Scientist: What surface does this minibinder cover?

Colleague: A loop-rich patch with many aromatic side chains on DELTA-actitoxin-Afr1c, a sea anemone pore-forming toxin. All structures and binding effects here are predicted by computation, not measured.

Scientist: The target sequence is: SAEVAGAIIDGASLTFDVLQTVLKALGDVSRKIAVGIDNEPGMTWTAMNTYFRSGTSDVILPHTVPHSKALLYDGQKNRGPVTTGVVGVIAYAMSDGNTLAVLFSIPFDYNLYSNWWNVKVYKGHRRADQAMYEELYYDFSPFRGDNGWHTKSIGYGLKGRGFMNSSGKAILQIHVNKV

The starting binder, our first reference, is: MSVIEKILKDPELVDKAELISESPVDSPEKPGAMAAFKDEDGKLLVASARLDDKGNVLEVYIYDEDANYLKEKKYKQ

Here is the predicted structure of the unmutated complex.
Amino acid sequence: SAEVAGAIIDGASLTFDVLQTVLKALGDVSRKIAVGIDNEPGMTWTAMNTYFRSGTSDVILPHTVPHSKALLYDGQKNRGPVTTGVVGVIAYAMSDGNTLAVLFSIPFDYNLYSNWWNVKVYKGHRRADQAMYEELYYDFSPFRGDNGWHTKSIGYGLKGRGFMNSSGKAILQIHVNKV
Amino acid sequence: MSVIEKILKDPELVDKAELISESPVDSPEKPGAMAAFKDEDGKLLVASARLDDKGNVLEVYIYDEDANYLKEKKYKQ
């Protein structure tokens, strides 16, 4: 019941306030993200990996996300002489044999780029990597992080509904349900 | 001359610069270039550039290390 990155909470407890608490715990970093993903479709999810194109996380993905639970995760830009955003893909194996993939993208340079997110089911087990990042960013109908809710079918009888802020310090809240 | 060297020698953008590192752009928006550098006062700054398909600089934005916008330059073809 601890509401921290790397924890599991009840899916019904995933709220903006919880994600804001996760975000604040990262401290004063100009680019950071708190991620919450709610598992409602009657499956168990098992962590595969996070691919970071840029940035890092201070925790590992929760290993197992039971039905009706939500995972909490975070990320932040690297410090020091390397200046980057926080951009990557989270992958979870689902108990139906497929993979849930979640894109998060918070760029460093808002004059050229914007926040983006996506959620998609891939057939079979597929680890997150550069290729998956490019597919989720350019294809498969990504959403702009625009301080609004968006919903789409994500395949295999499932839908994703999510919200992402437009700023450098953002939450990403996603609910995965049966269509 | 490399794209980053051209940017760091442009007096409209920076007076004197010490290159610290170059980075891939955060998005797969090709082509682009990013670099961290220090100005003559030792402040850590960031240059972020958009390039055309031939590698010519189209525009450059300068930020401080906390990602606050400082200045820009747009190049015309």

What does Tyr63Ile/Asp66Leu do to the binder?

Colleague: Tyr63, on the fourth strand, rests against target Phe108 and hydrogen-bonds to Asp109 and Asn111, while loop residue Asp66 grazes target Ser30. The candidate scores below the reference. It has no reliable placement, but isoleucine cannot make tyrosine's side-chain hydrogen bonds, a plausible cost.

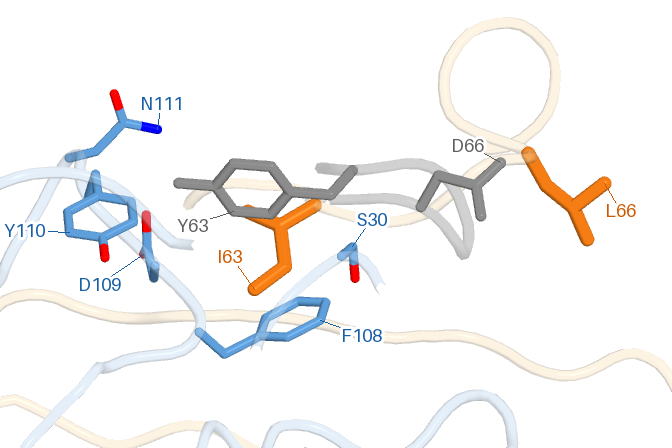
Tyr63Ile/Asp66Leu is shown with old side chains in gray, new ones in orange, and target residues including Ser30, Phe108, Asp109 and Asn111 in blue. Here and below, any dashes link polar atoms that lie close in one sampled model; the text follows the consensus of the predictions, so the two can differ.

Scientist: And Glu59Tyr/Tyr63Asn?

Colleague: This replaces the same tyrosine and its strand neighbour Glu59, which lies against target Leu112. The modelled interface deteriorates, and the pose is uncertain. Asparagine may be too short to stand in for tyrosine, though either replacement could be responsible.

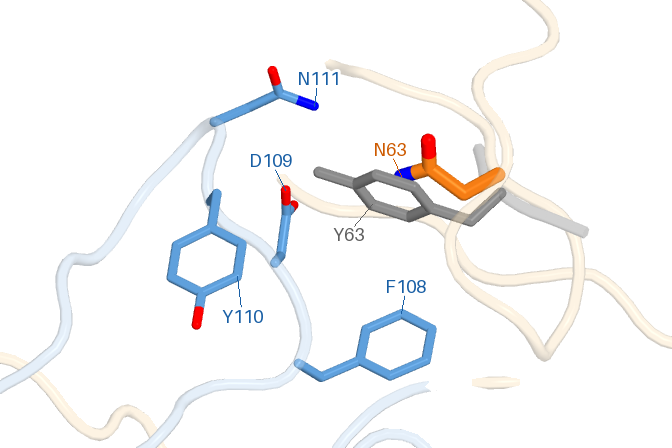
Tyr63Asn is shown with target Phe108, Asp109 and Asn111.

Scientist: What about Asp26Leu/Met34Ala?

Colleague: Asp26, in the loop after the first strand, hydrogen-bonds to target Ser54 and the backbone of Gly85 and Phe108. Met34, on the second strand, touches target Phe108. The pair scores below the reference, without a dependable pose. Leucine gives up polar bonding and alanine offers less nonpolar surface, so both may contribute.

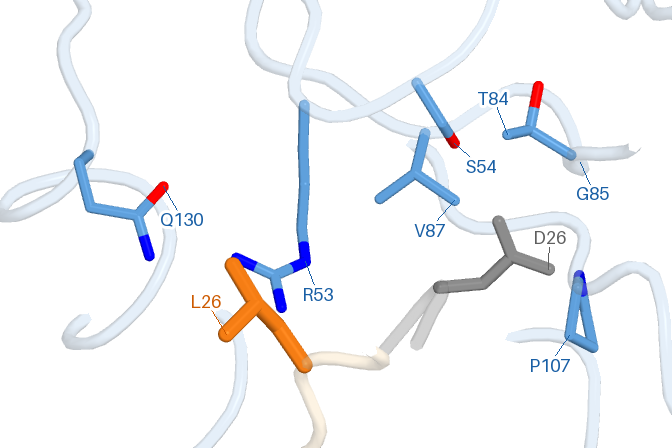
Asp26Leu is overlaid on the reference pose, near target Ser54, Thr84 and Gly85.

Scientist: How does Lys30Tyr/Ala67Lys fare?

Colleague: Both sit in binder loops, where Lys30 has no steady partner and Ala67 meets target Phe108. The modelled interface deteriorates. The new contacts are unclear, but a long, charged lysine may fit poorly beside that ring.

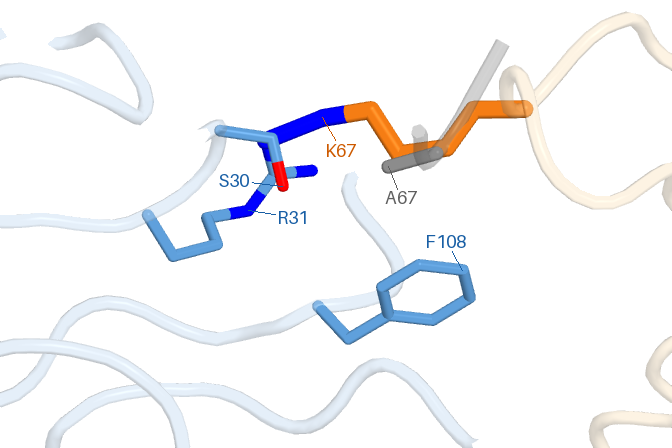
Ala67Lys appears with target Ser30, Arg31 and Phe108.

Scientist: And Ser23Asn/Ala36Glu?

Colleague: Ser23, on the first strand, skims target Val82 and Thr83. Ala36, on the second, skims target Pro81 and Thr83. This candidate scores about level with the reference and is not kept. Its placement is too uncertain to explain why.

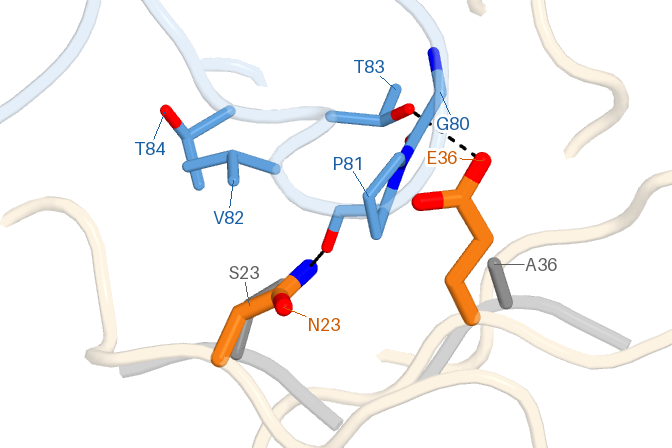
Ser23Asn/Ala36Glu is drawn beside target Pro81, Val82 and Thr83.

Scientist: What happens with Ser27Ala/Tyr63Val?

Colleague: Loop residue Ser27 touches target Tyr113 and hydrogen-bonds to Tyr137, while Tyr63 bonds to target Asp109 and Asn111. The result scores below the reference. No clear pose emerges, but losing both hydroxyl groups is a possible cause.

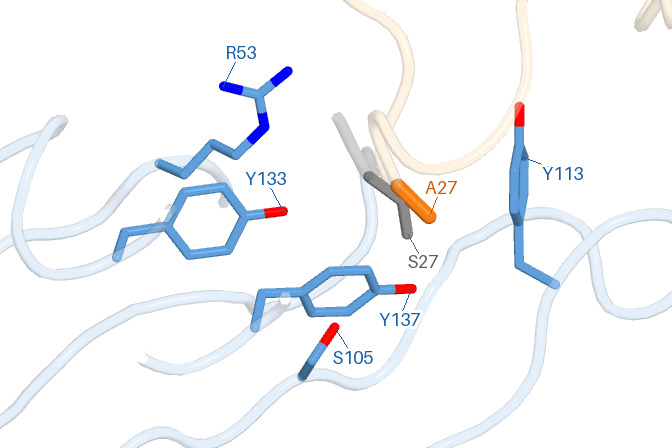
Ser27Ala is shown with target Tyr113, Tyr133 and Tyr137.

Scientist: And Leu44Met/Ala67Trp?

Colleague: Leu44, on the third strand, just reaches target Pro81, and Ala67 sits against target Phe108. The modelled interface deteriorates, with no trustworthy pose. Tryptophan, like lysine, may be too large at position 67, though neither is tested alone.

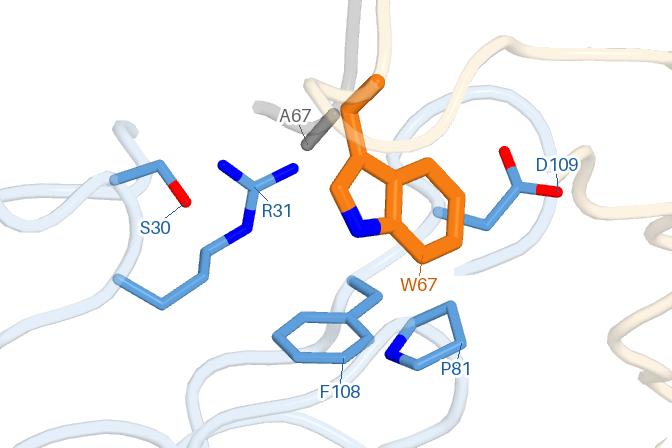
Ala67Trp appears near target Ser30, Arg31 and Phe108.

Scientist: What does Asp26Tyr/Pro28Lys do?

Colleague: Asp26 has its polar network around target Ser54. Pro28, in the same loop, lies against target Tyr133, Tyr137 and Tyr138. The modelled interface improves greatly, and this candidate becomes the reference.

Tyr26 gives up the old network, and its backbone hydrogen-bonds to target Tyr138. Lys28 lies along target Trp116, Tyr137 and Tyr138. Nearby, binder Glu29 gains a hydrogen bond to target Ser114 and binder Lys30 reaches target Leu112, although binder Val46 leaves target Thr83. Removing proline may let the loop settle differently, and lysine's long chain and positive charge suit aromatic rings. Neither replacement can be credited separately.

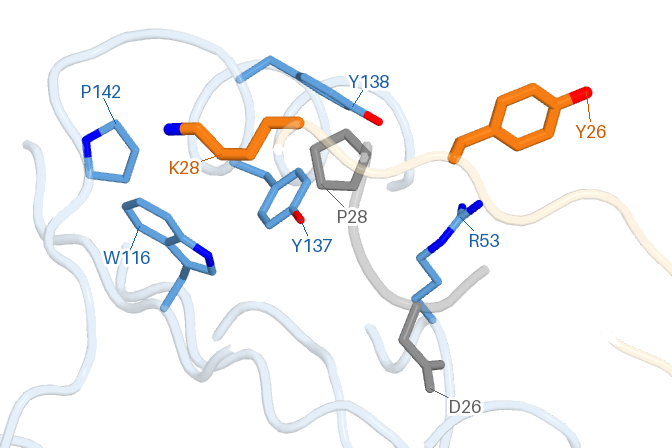
Asp26Tyr/Pro28Lys is shown near target Trp116, Tyr137 and Tyr138, with the earlier binder overlaid on the candidate's pose.

Scientist: From there, what about Ala35Ser/Ser48Ala?

Colleague: Ala35, on the second strand, brushes target Thr83, and Ser48, on the third, hydrogen-bonds to target Asp109. The candidate scores below the reference. Ser35 remains marginal, while Ala48 still touches Asp109 but cannot bond to it. The binder's loop also loses bonds from Tyr26 and Ser27. These losses probably outweigh the gains elsewhere, such as a bond from binder Ser23 to target Thr83.

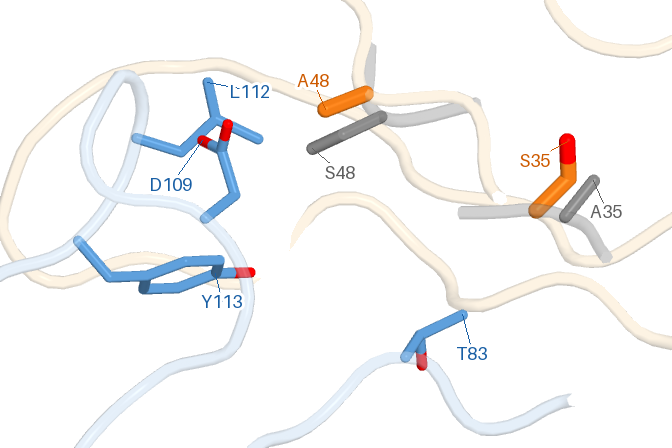
Ala35Ser/Ser48Ala is drawn with target Thr83 and Asp109.

Scientist: And Glu29Pro alone?

Colleague: In the reference, this loop glutamate touches target Tyr113, hydrogen-bonds to Ser114 and Trp116, and forms a salt bridge with Arg144. The modelled interface deteriorates sharply, and the binder cannot be placed reliably. Proline removes the carboxylate and restricts the backbone, and either effect could unseat the loop.

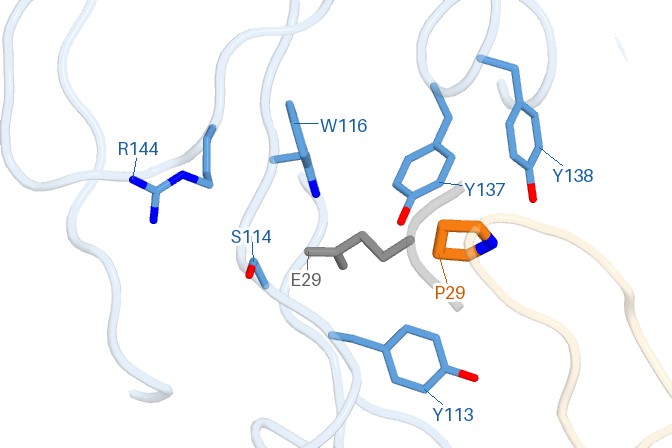
Glu29Pro is shown with target Ser114, Trp116 and Arg144.

Scientist: How about Glu29Ile/Ala67Ser?

Colleague: That replaces the same glutamate and the alanine beside target Phe108. It scores far below the reference, again with an uncertain pose. Isoleucine lacks proline's ring, so the missing carboxylate is the simplest shared explanation, although Ser67 may contribute.

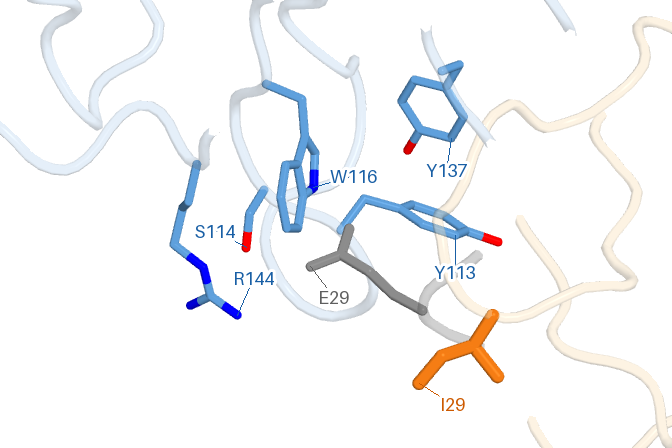
Glu29Ile appears with target Tyr113, Ser114, Trp116 and Arg144.

Scientist: What comes of Val25Ile/Glu65Leu?

Colleague: Val25, on the first strand, contacts target Tyr113, and the backbone of loop residue Glu65 hydrogen-bonds to target Lys77. The modelled interface deteriorates. Ile25 keeps its partner, while Leu65 trades that bond for contact with target Pro81. Binder Lys30 also loses its bond to the backbone of target Leu112. The added nonpolar contact may not repay those losses.

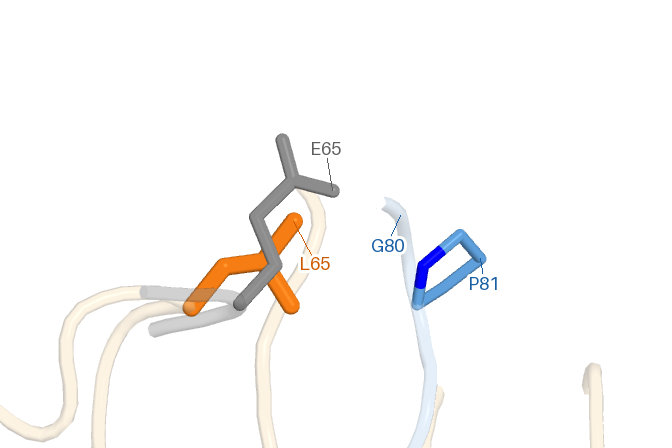
Glu65Leu is drawn beside target Gly80 and Pro81.

Scientist: And Ser23Arg?

Colleague: Ser23 makes only glancing contact with target Thr83. This candidate scores above the reference and takes its place. Arg23 hydrogen-bonds to both the side chain and backbone of Thr83, probably because it offers donors at a reach serine lacks. Binder Val46 regains contact with that threonine, and binder Lys28 bonds to the backbone of target Tyr137.

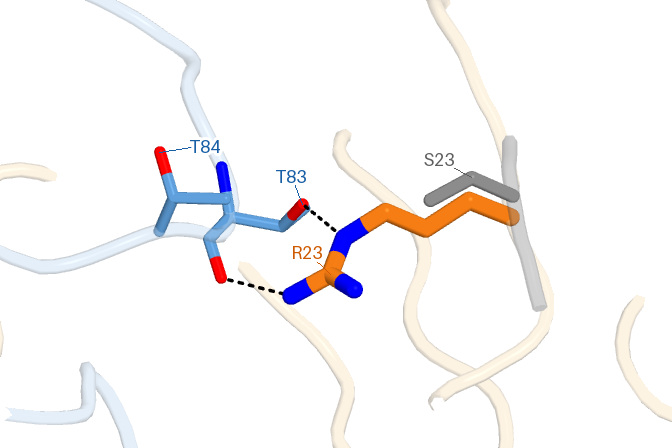
Ser23Arg is shown with target Thr83 and Thr84.

Scientist: What does Lys30His/Leu44Ile do?

Colleague: Lys30 touches target Leu112, bonds to its backbone, and uses its own backbone to bond to target Tyr113. Leu44 now rests on target Pro81. The modelled interface improves, so both replacements are carried forward. His30 and Ile44 keep the same contacts, which leaves the gain without a clear explanation. Elsewhere, binder Arg23 reaches target Thr84 and the backbone of binder Ser27 bonds to target Tyr138, while binder Lys28 and Glu65 lose bonds.

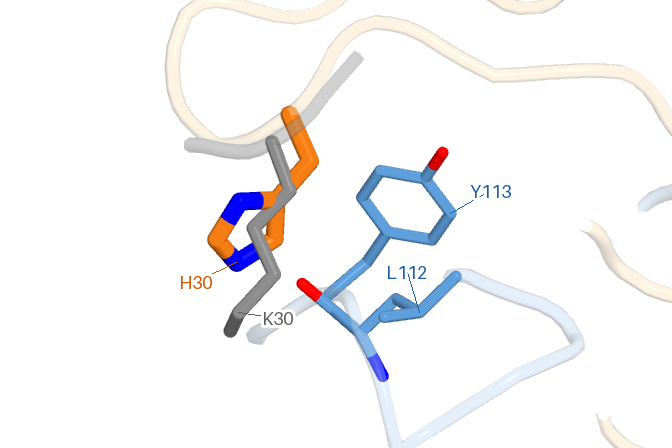
Lys30His appears beside target Leu112 and Tyr113.

Scientist: And Lys9Ser/Tyr69Asn?

Colleague: Lys9, in the binder's helix, has no lasting target contact, and loop residue Tyr69 grazes target Asn111. The candidate scores about level, so the reference stays. Ser9 and Asn69 are similarly peripheral, which may explain the tie, although binder Ser27 and His30 lose hydrogen bonds.

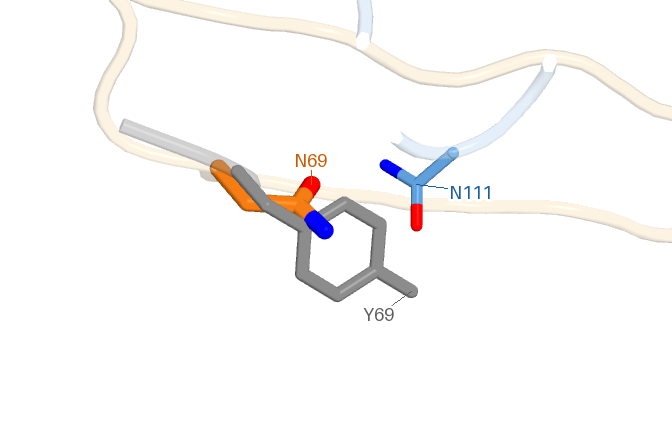
Tyr69Asn is shown with target Asn111.

Scientist: Which design comes out best overall?

Colleague: The one carrying Ser23Arg/Asp26Tyr/Pro28Lys/Lys30His/Leu44Ile. It scores far above the start, and its interface is confidently predicted. Its sequence is: MSVIEKILKDPELVDKAELISERPVYSKEHPGAMAAFKDEDGKILVASARLDDKGNVLEVYIYDEDANYLKEKKYKQ

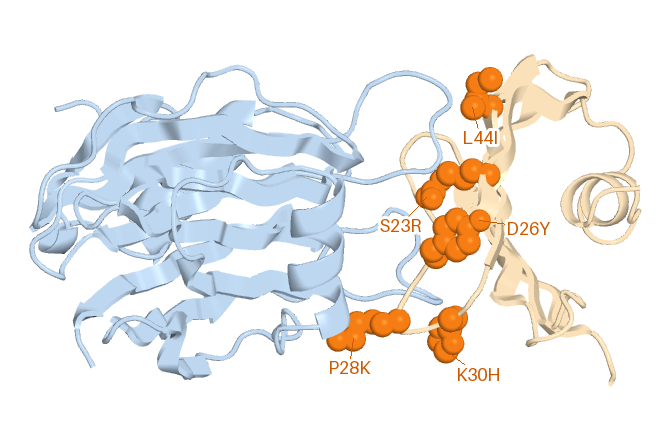
The whole final complex has the target in pale blue, the binder in pale orange, and side chains that differ from the start as orange spheres.

Scientist: So what does this target want from a binder?

Colleague: The predictions favor a loop fitted against target Tyr113, Trp116, Tyr137 and Tyr138. In that binder loop, they favor Tyr26 and Lys28 together, a hydroxyl at 27, and especially glutamate at 29 to bond with target Ser114 and Trp116. His30 is favored in combination with Ile44.

On the binder's sheet, they favor a long hydrogen-bond donor at 23 for target Thr83, and hydroxyl-bearing Ser48 and Tyr63 for target Asp109. Nonpolar side chains at 20 and 44 cover target Pro81, and those at 34 and 46 cover target Phe108.

They weigh most strongly against proline or isoleucine at 29. With less certainty, since those replacements come in pairs, they also argue against bulk at 67, smaller side chains at 63, and trading interface hydrogen bonds for nonpolar contact alone.